# Nanobody designs against an actinomycete pyridoxamine 5'-phosphate oxidase

The target was a pyridoxamine 5'-phosphate oxidase from Actinomycetes, possibly a single domain of it. Its site combined charged side chains with aromatic ones, spread over helices, strands and loops. The binder was a 118-residue nanobody, numbered sequentially like the target rather than by an antibody scheme. Every structure and binding effect described here was computed, not measured.

Target sequence: MSTLSMTSTEREEFLAGVHIGVFAVGRDGEAPLAAPVWYRYADGVVEIVTAARTRKVGVLRKSPEATLCVQREENPPAYVTVEGTVTIEPLPEGLVTEIAARYLGPKGAAKYAETAEDDTLLRLHVRTWRSTDFAKLG

Starting nanobody: QVQLVESGGGLVQAGGSLRLSCAASGSTLSDYIIGWYRQAPGKQRDFLAVIEDPRFIQYADSVKGRFTISRDNAKNTAYLQMNSLKVEDTAVYYCAARPDHGASPRYWGQGTQVTVSS

Predicted starting complex, target first:
Amino acid sequence: MSTLSMTSTEREEFLAGVHIGVFAVGRDGEAPLAAPVWYRYADGVVEIVTAARTRKVGVLRKSPEATLCVQREENPPAYVTVEGTVTIEPLPEGLVTEIAARYLGPKGAAKYAETAEDDTLLRLHVRTWRSTDFAKLG
Amino acid sequence: QVQLVESGGGLVQAGGSLRLSCAASGSTLSDYIIGWYRQAPGKQRDFLAVIEDPRFIQYADSVKGRFTISRDNAKNTAYLQMNSLKVEDTAVYYCAARPDHGASPRYWGQGTQVTVSS
Repeated sequence: MSTLSMTSTEREEFLAGVHIGVFAVGRDGEAPLAAPVWYRYADGVVEIVTAARTRKVGVLRKSPEATLCVQREENPPAYVTVEGTVTIEPLPEGLVTEIAARYLGPKGAAKYAETAEDDTLLRLHVRTWRSTDFAKLG
Repeated sequence: QVQLVESGGGLVQAGGSLRLSCAASGSTLSDYIIGWYRQAPGKQRDFLAVIEDPRFIQYADSVKGRFTISRDNAKNTAYLQMNSLKVEDTAVYYCAARPDHGASPRYWGQGTQVTVSS
């Protein structure tokens, strides 16, 4: 049987692409928190800029584990899911603009960055990969 | 696009109370994280309170115990109940709304003046 799994190179290239990712954090005895995020990926680390004063950041301070799932919705579909440990870090100057520019271009990113007061950096250190690319059926 | 309009500001004696309202239109407020901030002349805008839902509320130390943030999603309105007001609470008060994702900017109201007299 042919495998639908991506190679290490393929999954890293897929994750490094521009996607809206679903970022999920678990809670004991409750449904996970899940939210769409913009992100950037390189070298085993997913970077997400988010508001510091949110429930998901509060949960991460107690239990720093998260999942990010990204997909190609067009046929043939593809998915990459990563899991790992999250560190919460001070936001470096310019990072909001760099990440936003991936989605909005430079002008849109500059406008967006004006509204990013009280943001923090989440760094998801990838431990586990899952991937499927249905293009491999064909 | 959400539009926010604050109301309920005014002149109040020290020790008194005010309730600020933040009415939203153009979008459903329940989809947003709501915050209250204030800015005195010549100073930076200060964080006061944030609510995501009833189980997640945070306050600045300077107002904890005196101010209460709440929301009424049926009325598309958020509130800041301010008790035991002090002269140093004098400022323009702003509400802000932001989705819990990176695709949308934070939206600000135009502000409402609160003046606390001794």

At the start, the nanobody's CDR2 lay against target Arg53, Thr54 and Arg55. Its CDR3 formed salt bridges with target Lys56 and Asp119 and reached Pro36, Trp38, Tyr112 and Thr115. Each design was built on, and compared with, the best one so far, called the parent sequence. All changes were in the binder.

## CDR2 and the basic patch

The predicted outcome for tyrosine in place of Gln58 and asparagine in place of Pro105 was a large loss against the parent sequence. Gln58, in CDR2, had packed against target Arg53, while Pro105, in CDR3, had only grazed target Tyr112 and Thr115. No reliable pose emerged, so the contacts could not explain the loss.

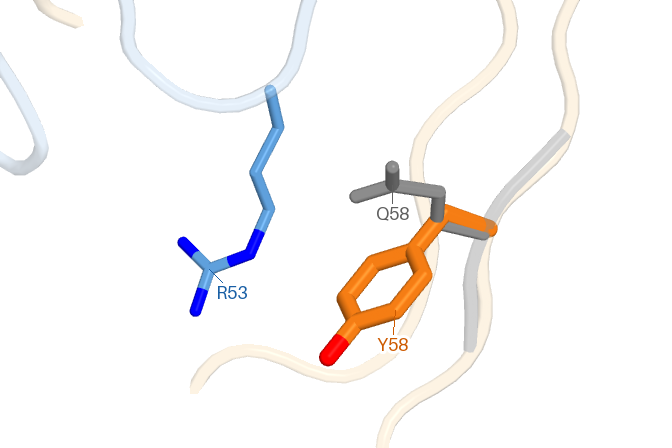
Tyrosine in place of Gln58, overlaid on the earlier pose near target Arg53, with the old side chain gray, the new one orange and the target blue. The close-ups each come from a single predicted structure, whose polar contacts are dashed; a bond that most other predictions lack is treated as absent in the text.

Glutamate in place of Asp53, with threonine in place of Phe56, was expected to weaken binding greatly. Asp53 had formed a salt bridge with target Arg55, and Phe56 had covered target Arg53, Thr54 and Arg55. This design also had no dependable pose. Glutamate kept the charge, so its extra length or the missing aromatic ring may have been responsible.

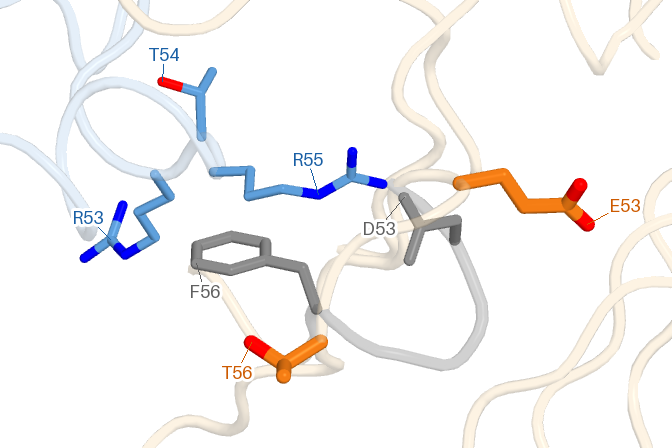
Glutamate in place of Asp53 and threonine in place of Phe56, overlaid on the earlier pose with target Arg53, Thr54 and Arg55.

## The CDR3 tip and the flanking contacts

Owing to proline in place of Gly102, the modelled complex strengthened. Glycine had offered only a backbone hydrogen bond to target Tyr112. Proline kept that bond and packed against target Pro36, Val37 and Trp38, although binder Ala103 and Arg106 gave up some packing. The ring probably helped by covering nonpolar surface and restraining the loop. This design became the parent sequence.

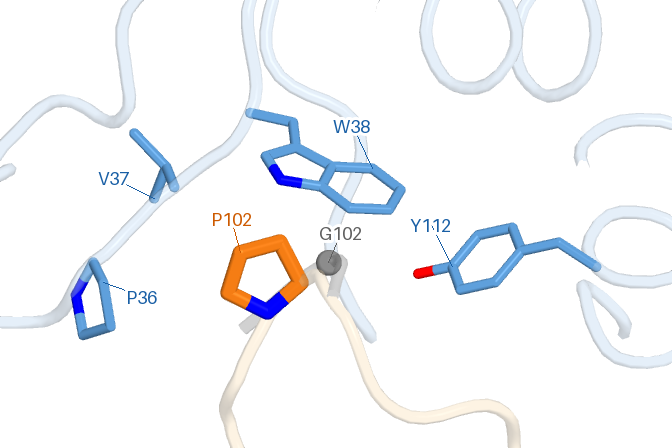
Proline in place of Gly102, with target Pro36, Val37, Trp38 and Tyr112.

For tyrosine in place of Asp53 and glutamate in place of Phe56, the computed outcome was a large loss. The changes removed the acid paired with target Arg55 and the ring lying along target Arg53 to Arg55. The design could not be placed with confidence, suggesting that an acid and an aromatic group could not simply trade places.

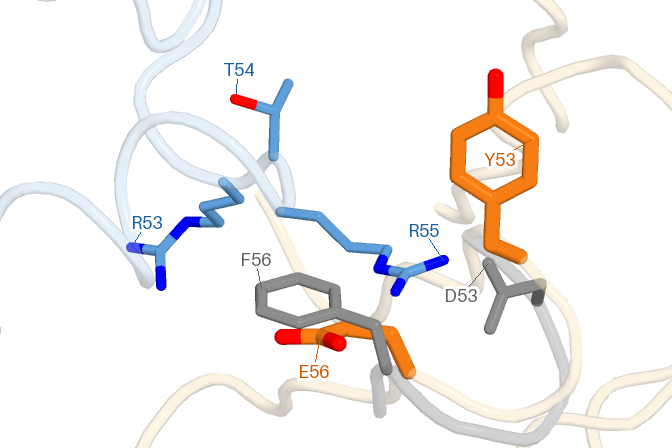
Tyrosine in place of Asp53 and glutamate in place of Phe56, with target Arg53, Thr54 and Arg55.

Serine in place of Asp53, with phenylalanine in place of Pro105, was predicted to weaken binding sharply. Serine could not supply the salt bridge to target Arg55, and phenylalanine put a much bulkier group where proline had rested on target Thr115. The pose was again uncertain, and either change could have been the cause.

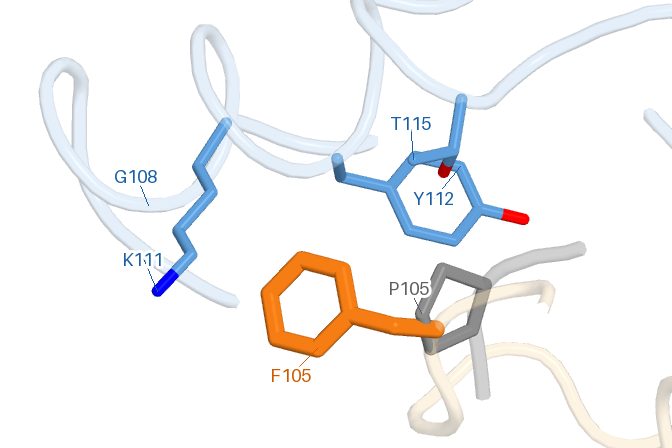
Phenylalanine in place of Pro105, with target Gly108, Lys111, Tyr112 and Thr115.

With glycine in place of His101 and aspartate in place of Pro102, the modelled complex grew stronger. Histidine had packed on target Pro36, which glycine scarcely reached. Aspartate traded proline's packing for a backbone hydrogen bond with target Pro36 and a hydrogen bond and packing with Thr50. Glycine's flexibility may have let the tip settle differently, but neither change was tested alone. Both were carried forward.

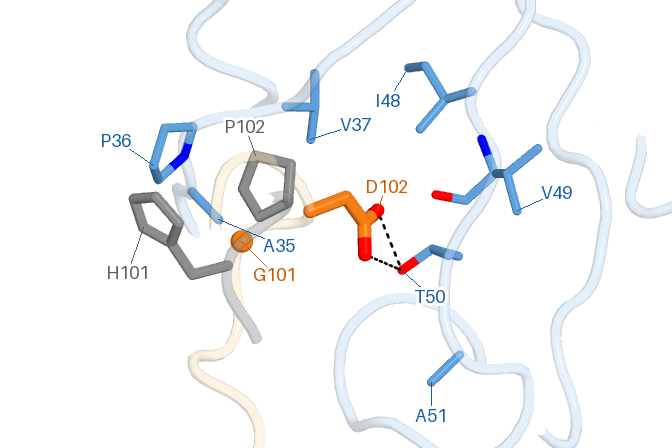
Glycine in place of His101 and aspartate in place of Pro102, with target Ala35 to Val37 and Ile48 to Ala51.

The predicted result of aspartate in place of Arg55 and phenylalanine in place of Ala103 was a loss. Binder Arg55, in CDR2, had sat near the like charges of target Arg27 and Arg55 but had also paired with target Glu30. Aspartate removed both repulsion and pairing and made little contact itself. Phenylalanine added target Val37 to alanine's packing on Ile20, Pro36 and Trp38, yet binder Asp102 lost its backbone bond to Pro36, which may have offset that.

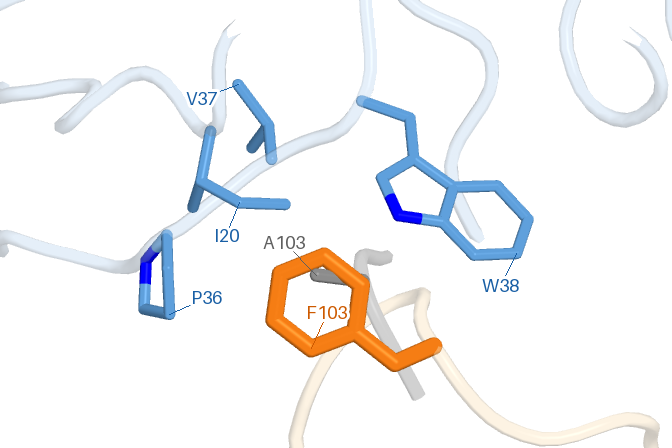
Phenylalanine in place of Ala103, with target Ile20, Pro36, Val37 and Trp38.

## CDR3 along Tyr112 to Asp119 of the target

Glutamate in place of Gln58, with isoleucine in place of Arg106, was expected to weaken binding greatly. Glutamate turned packing on target Arg53 into a salt bridge. In CDR3, isoleucine still packed on target Thr115 and Ala116 but lacked arginine's hydrogen bond to Tyr112 and salt bridge with Asp119. Binder Asp102 also lost its hydrogen bond to target Thr50. The new charge pair apparently did not make up for these losses.

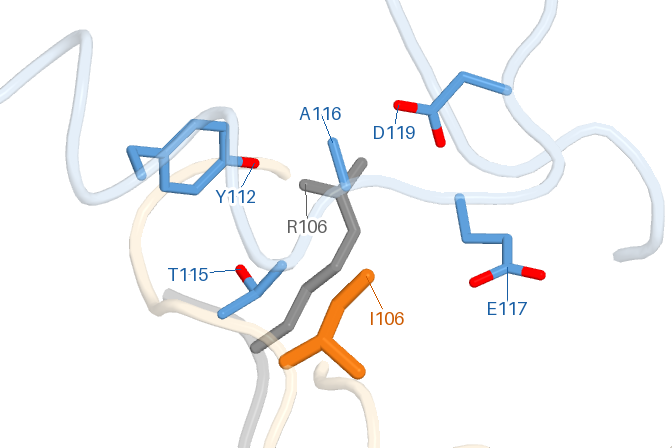
Isoleucine in place of Arg106, with target Tyr112, Thr115, Ala116, Glu117 and Asp119.

Owing to proline in place of Asp102 and isoleucine in place of Arg106, the computed complex strengthened. The pose shifted, and proline exchanged aspartate's hydrogen bonds for packing on target Pro36, Val37 and Trp38. Isoleucine again gave up arginine's salt bridge, but now packed on target Thr115 and formed a backbone hydrogen bond with it. Framework Tyr37 of the binder gained a hydrogen bond to target Asp118. Since isoleucine had also appeared in the preceding design, its value seemed to depend on the accompanying changes. This design became the parent sequence.

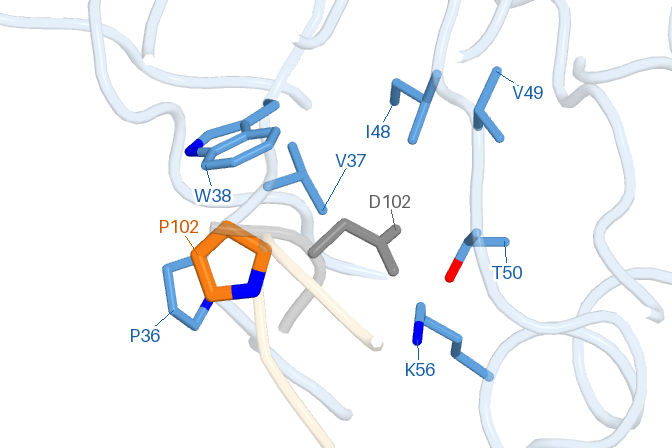
Proline in place of Asp102, with target Pro36 to Trp38, Ile48 to Thr50 and Lys56.

For valine in place of Ile33 and methionine in place of Gly101, the predicted outcome was a large loss. Old and new residues alike only brushed the target, at Arg53 and Thr54 for position 33 in CDR1 and at Pro36 for position 101. However, binder Arg98 lost a hydrogen bond to the backbone of target Asp118, and binder Ser104 and Pro105 lost contact with Tyr112. This suggested an indirect disturbance of CDR3.

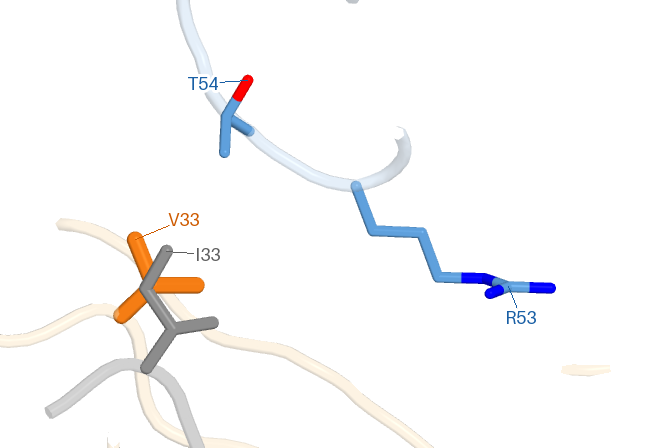
Valine in place of Ile33, with target Arg53 and Thr54.

Aspartate in place of Ser104 was predicted to weaken binding sharply. Serine's backbone had hydrogen-bonded to target Tyr112, which aspartate hardly touched, and binder Ala103 and Pro105 stopped packing on that ring. Because the lost bond came from the backbone, the charged side chain probably acted by altering how the loop sat.

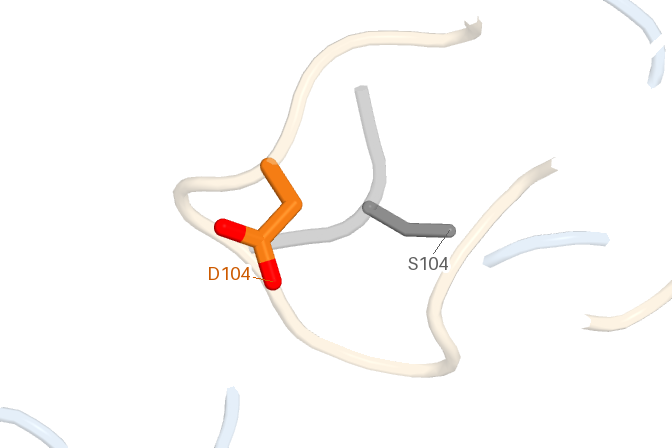
Aspartate in place of Ser104, with the old binder overlaid on the new pose and no target residue near enough to draw.

With glutamate in place of Gln58 and phenylalanine in place of Ala103, the modelled complex stayed about as strong as before. Glutamine had been in marginal contact with target Arg53, whereas glutamate paired with target Arg61. Phenylalanine kept alanine's packing on target Trp38 and Tyr112 and added Leu104. The loss of binder Asp53's salt bridge with target Arg55 may have helped cancel these additions. Neither change was kept.

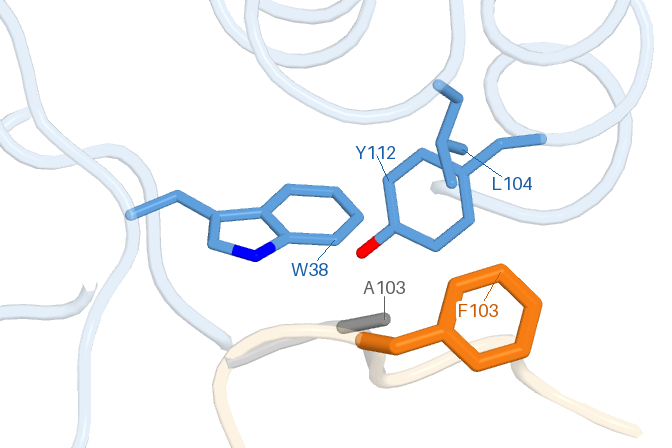
Phenylalanine in place of Ala103, with target Trp38, Leu104 and Tyr112.

## CDR3 between the target's Pro36 and Tyr112

The computed outcome for valine in place of Pro102 was a loss. Valine preserved the packing on target Pro36, Val37 and Trp38, reached Ile20 and added a backbone hydrogen bond with Pro36. These contacts did not account for the result, though proline's restraint of the backbone may have mattered in this parent sequence.

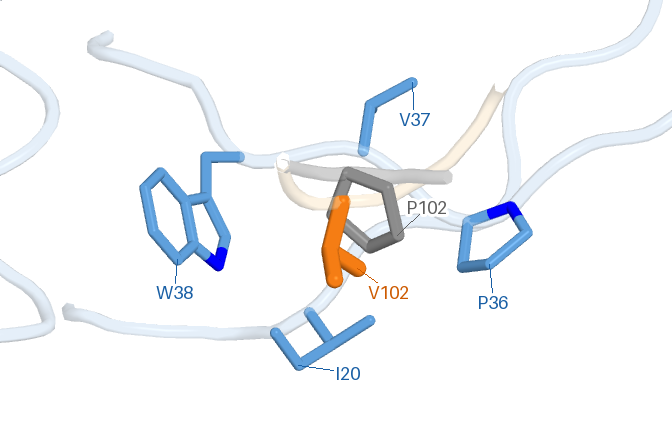
Valine in place of Pro102, with target Ile20, Pro36, Val37 and Trp38.

Lysine in place of Arg55, with threonine in place of Pro105, was expected to weaken binding greatly. Binder Arg55 had only skimmed target Arg55, and lysine made no lasting contact. Proline had packed on target Tyr112 and Thr115, which threonine barely reached, and binder Ala103 also left Tyr112. Looser packing along this helix was a plausible cause, although the changes were not separated.

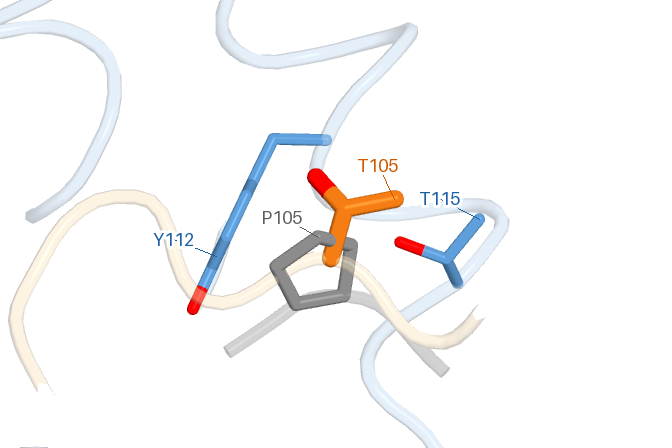
Threonine in place of Pro105, with target Tyr112 and Thr115.

Owing to lysine in place of Arg98 and tyrosine in place of Gly101, the modelled complex weakened greatly. Arginine, in CDR3, had packed on target Ala51, hydrogen-bonded to the backbone of Glu117 and Asp118, and paired with Asp119. Lysine retained only a faint contact with Ala51, perhaps because it lacked arginine's reach and broad hydrogen-bonding head. Tyrosine packed on target Pro36, but binder Ser104 and Pro105 lost Tyr112, as in the design with methionine at 101.

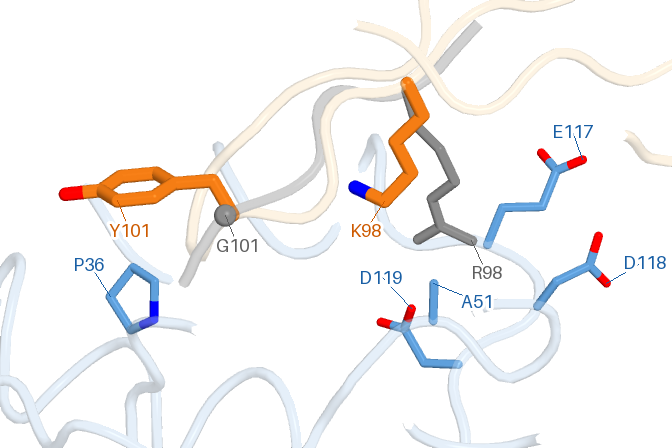
Lysine in place of Arg98 and tyrosine in place of Gly101, with target Pro36, Ala51 and Glu117 to Asp119.

For asparagine in place of Pro102 and serine in place of Ile106, the predicted outcome was a large loss. Asparagine gave up packing on target Pro36 but hydrogen-bonded to Trp38, Val49 and Tyr112. Serine stayed on target Thr115 and added a hydrogen bond to Glu117. In the framework, binder Tyr37 moved from target Asp118 to Glu117, and binder Arg45 lost its salt bridge with Glu117. The new polar contacts may not have repaid the cost of shedding water.

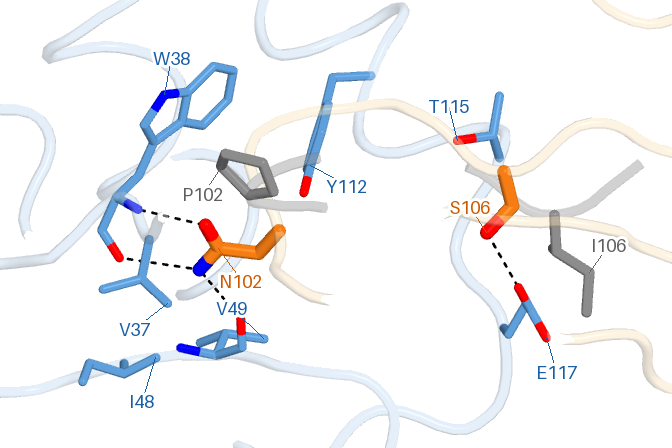
Asparagine in place of Pro102 and serine in place of Ile106, with target Val37, Trp38, Ile48, Val49, Tyr112, Thr115 and Glu117.

## The whole interface

The best design carried glycine in place of His101, proline in place of Gly102 and isoleucine in place of Arg106. It was predicted to bind far better than the starting nanobody, with a confidently modelled interface.

Final nanobody: QVQLVESGGGLVQAGGSLRLSCAASGSTLSDYIIGWYRQAPGKQRDFLAVIEDPRFIQYADSVKGRFTISRDNAKNTAYLQMNSLKVEDTAVYYCAARPDGPASPIYWGQGTQVTVSS

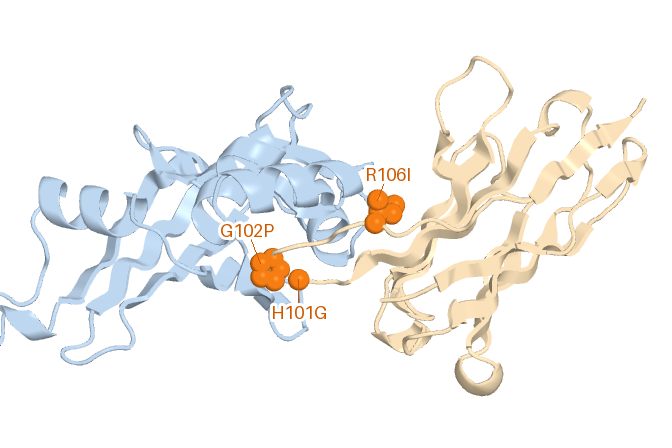
The final complex, with the target pale blue, the binder pale orange and the side chains that differ from the start as orange spheres.

At the target's basic patch, the predictions favored a binder with a short acid at 53 to pair with Arg55 and an aromatic ring at 56 to cover Thr54 and Arg55. Binder Phe47 and Val50 packed on target Arg53, and binder Asp100 paired with target Lys56. The target's acidic stretch, Glu117 to Asp119, was held by binder Arg98 and by framework Tyr37, Arg45 and Trp108.

In CDR3, the predictions favored glycine at 101 followed by proline at 102, against target Pro36 to Trp38. Compact residues at 103 to 105 met target Tyr112, and isoleucine at 106, in this setting, packed on Thr115.

The predictions argued against an acid at binder position 104 and against valine at 102. On the weaker evidence of paired changes, they also disfavored replacing Asp53, Phe56, Arg98 or Pro105, or putting a large side chain back at 101. Added contacts were a poor guide to predicted binding, especially when they came at the expense of those with target Tyr112 and Asp118.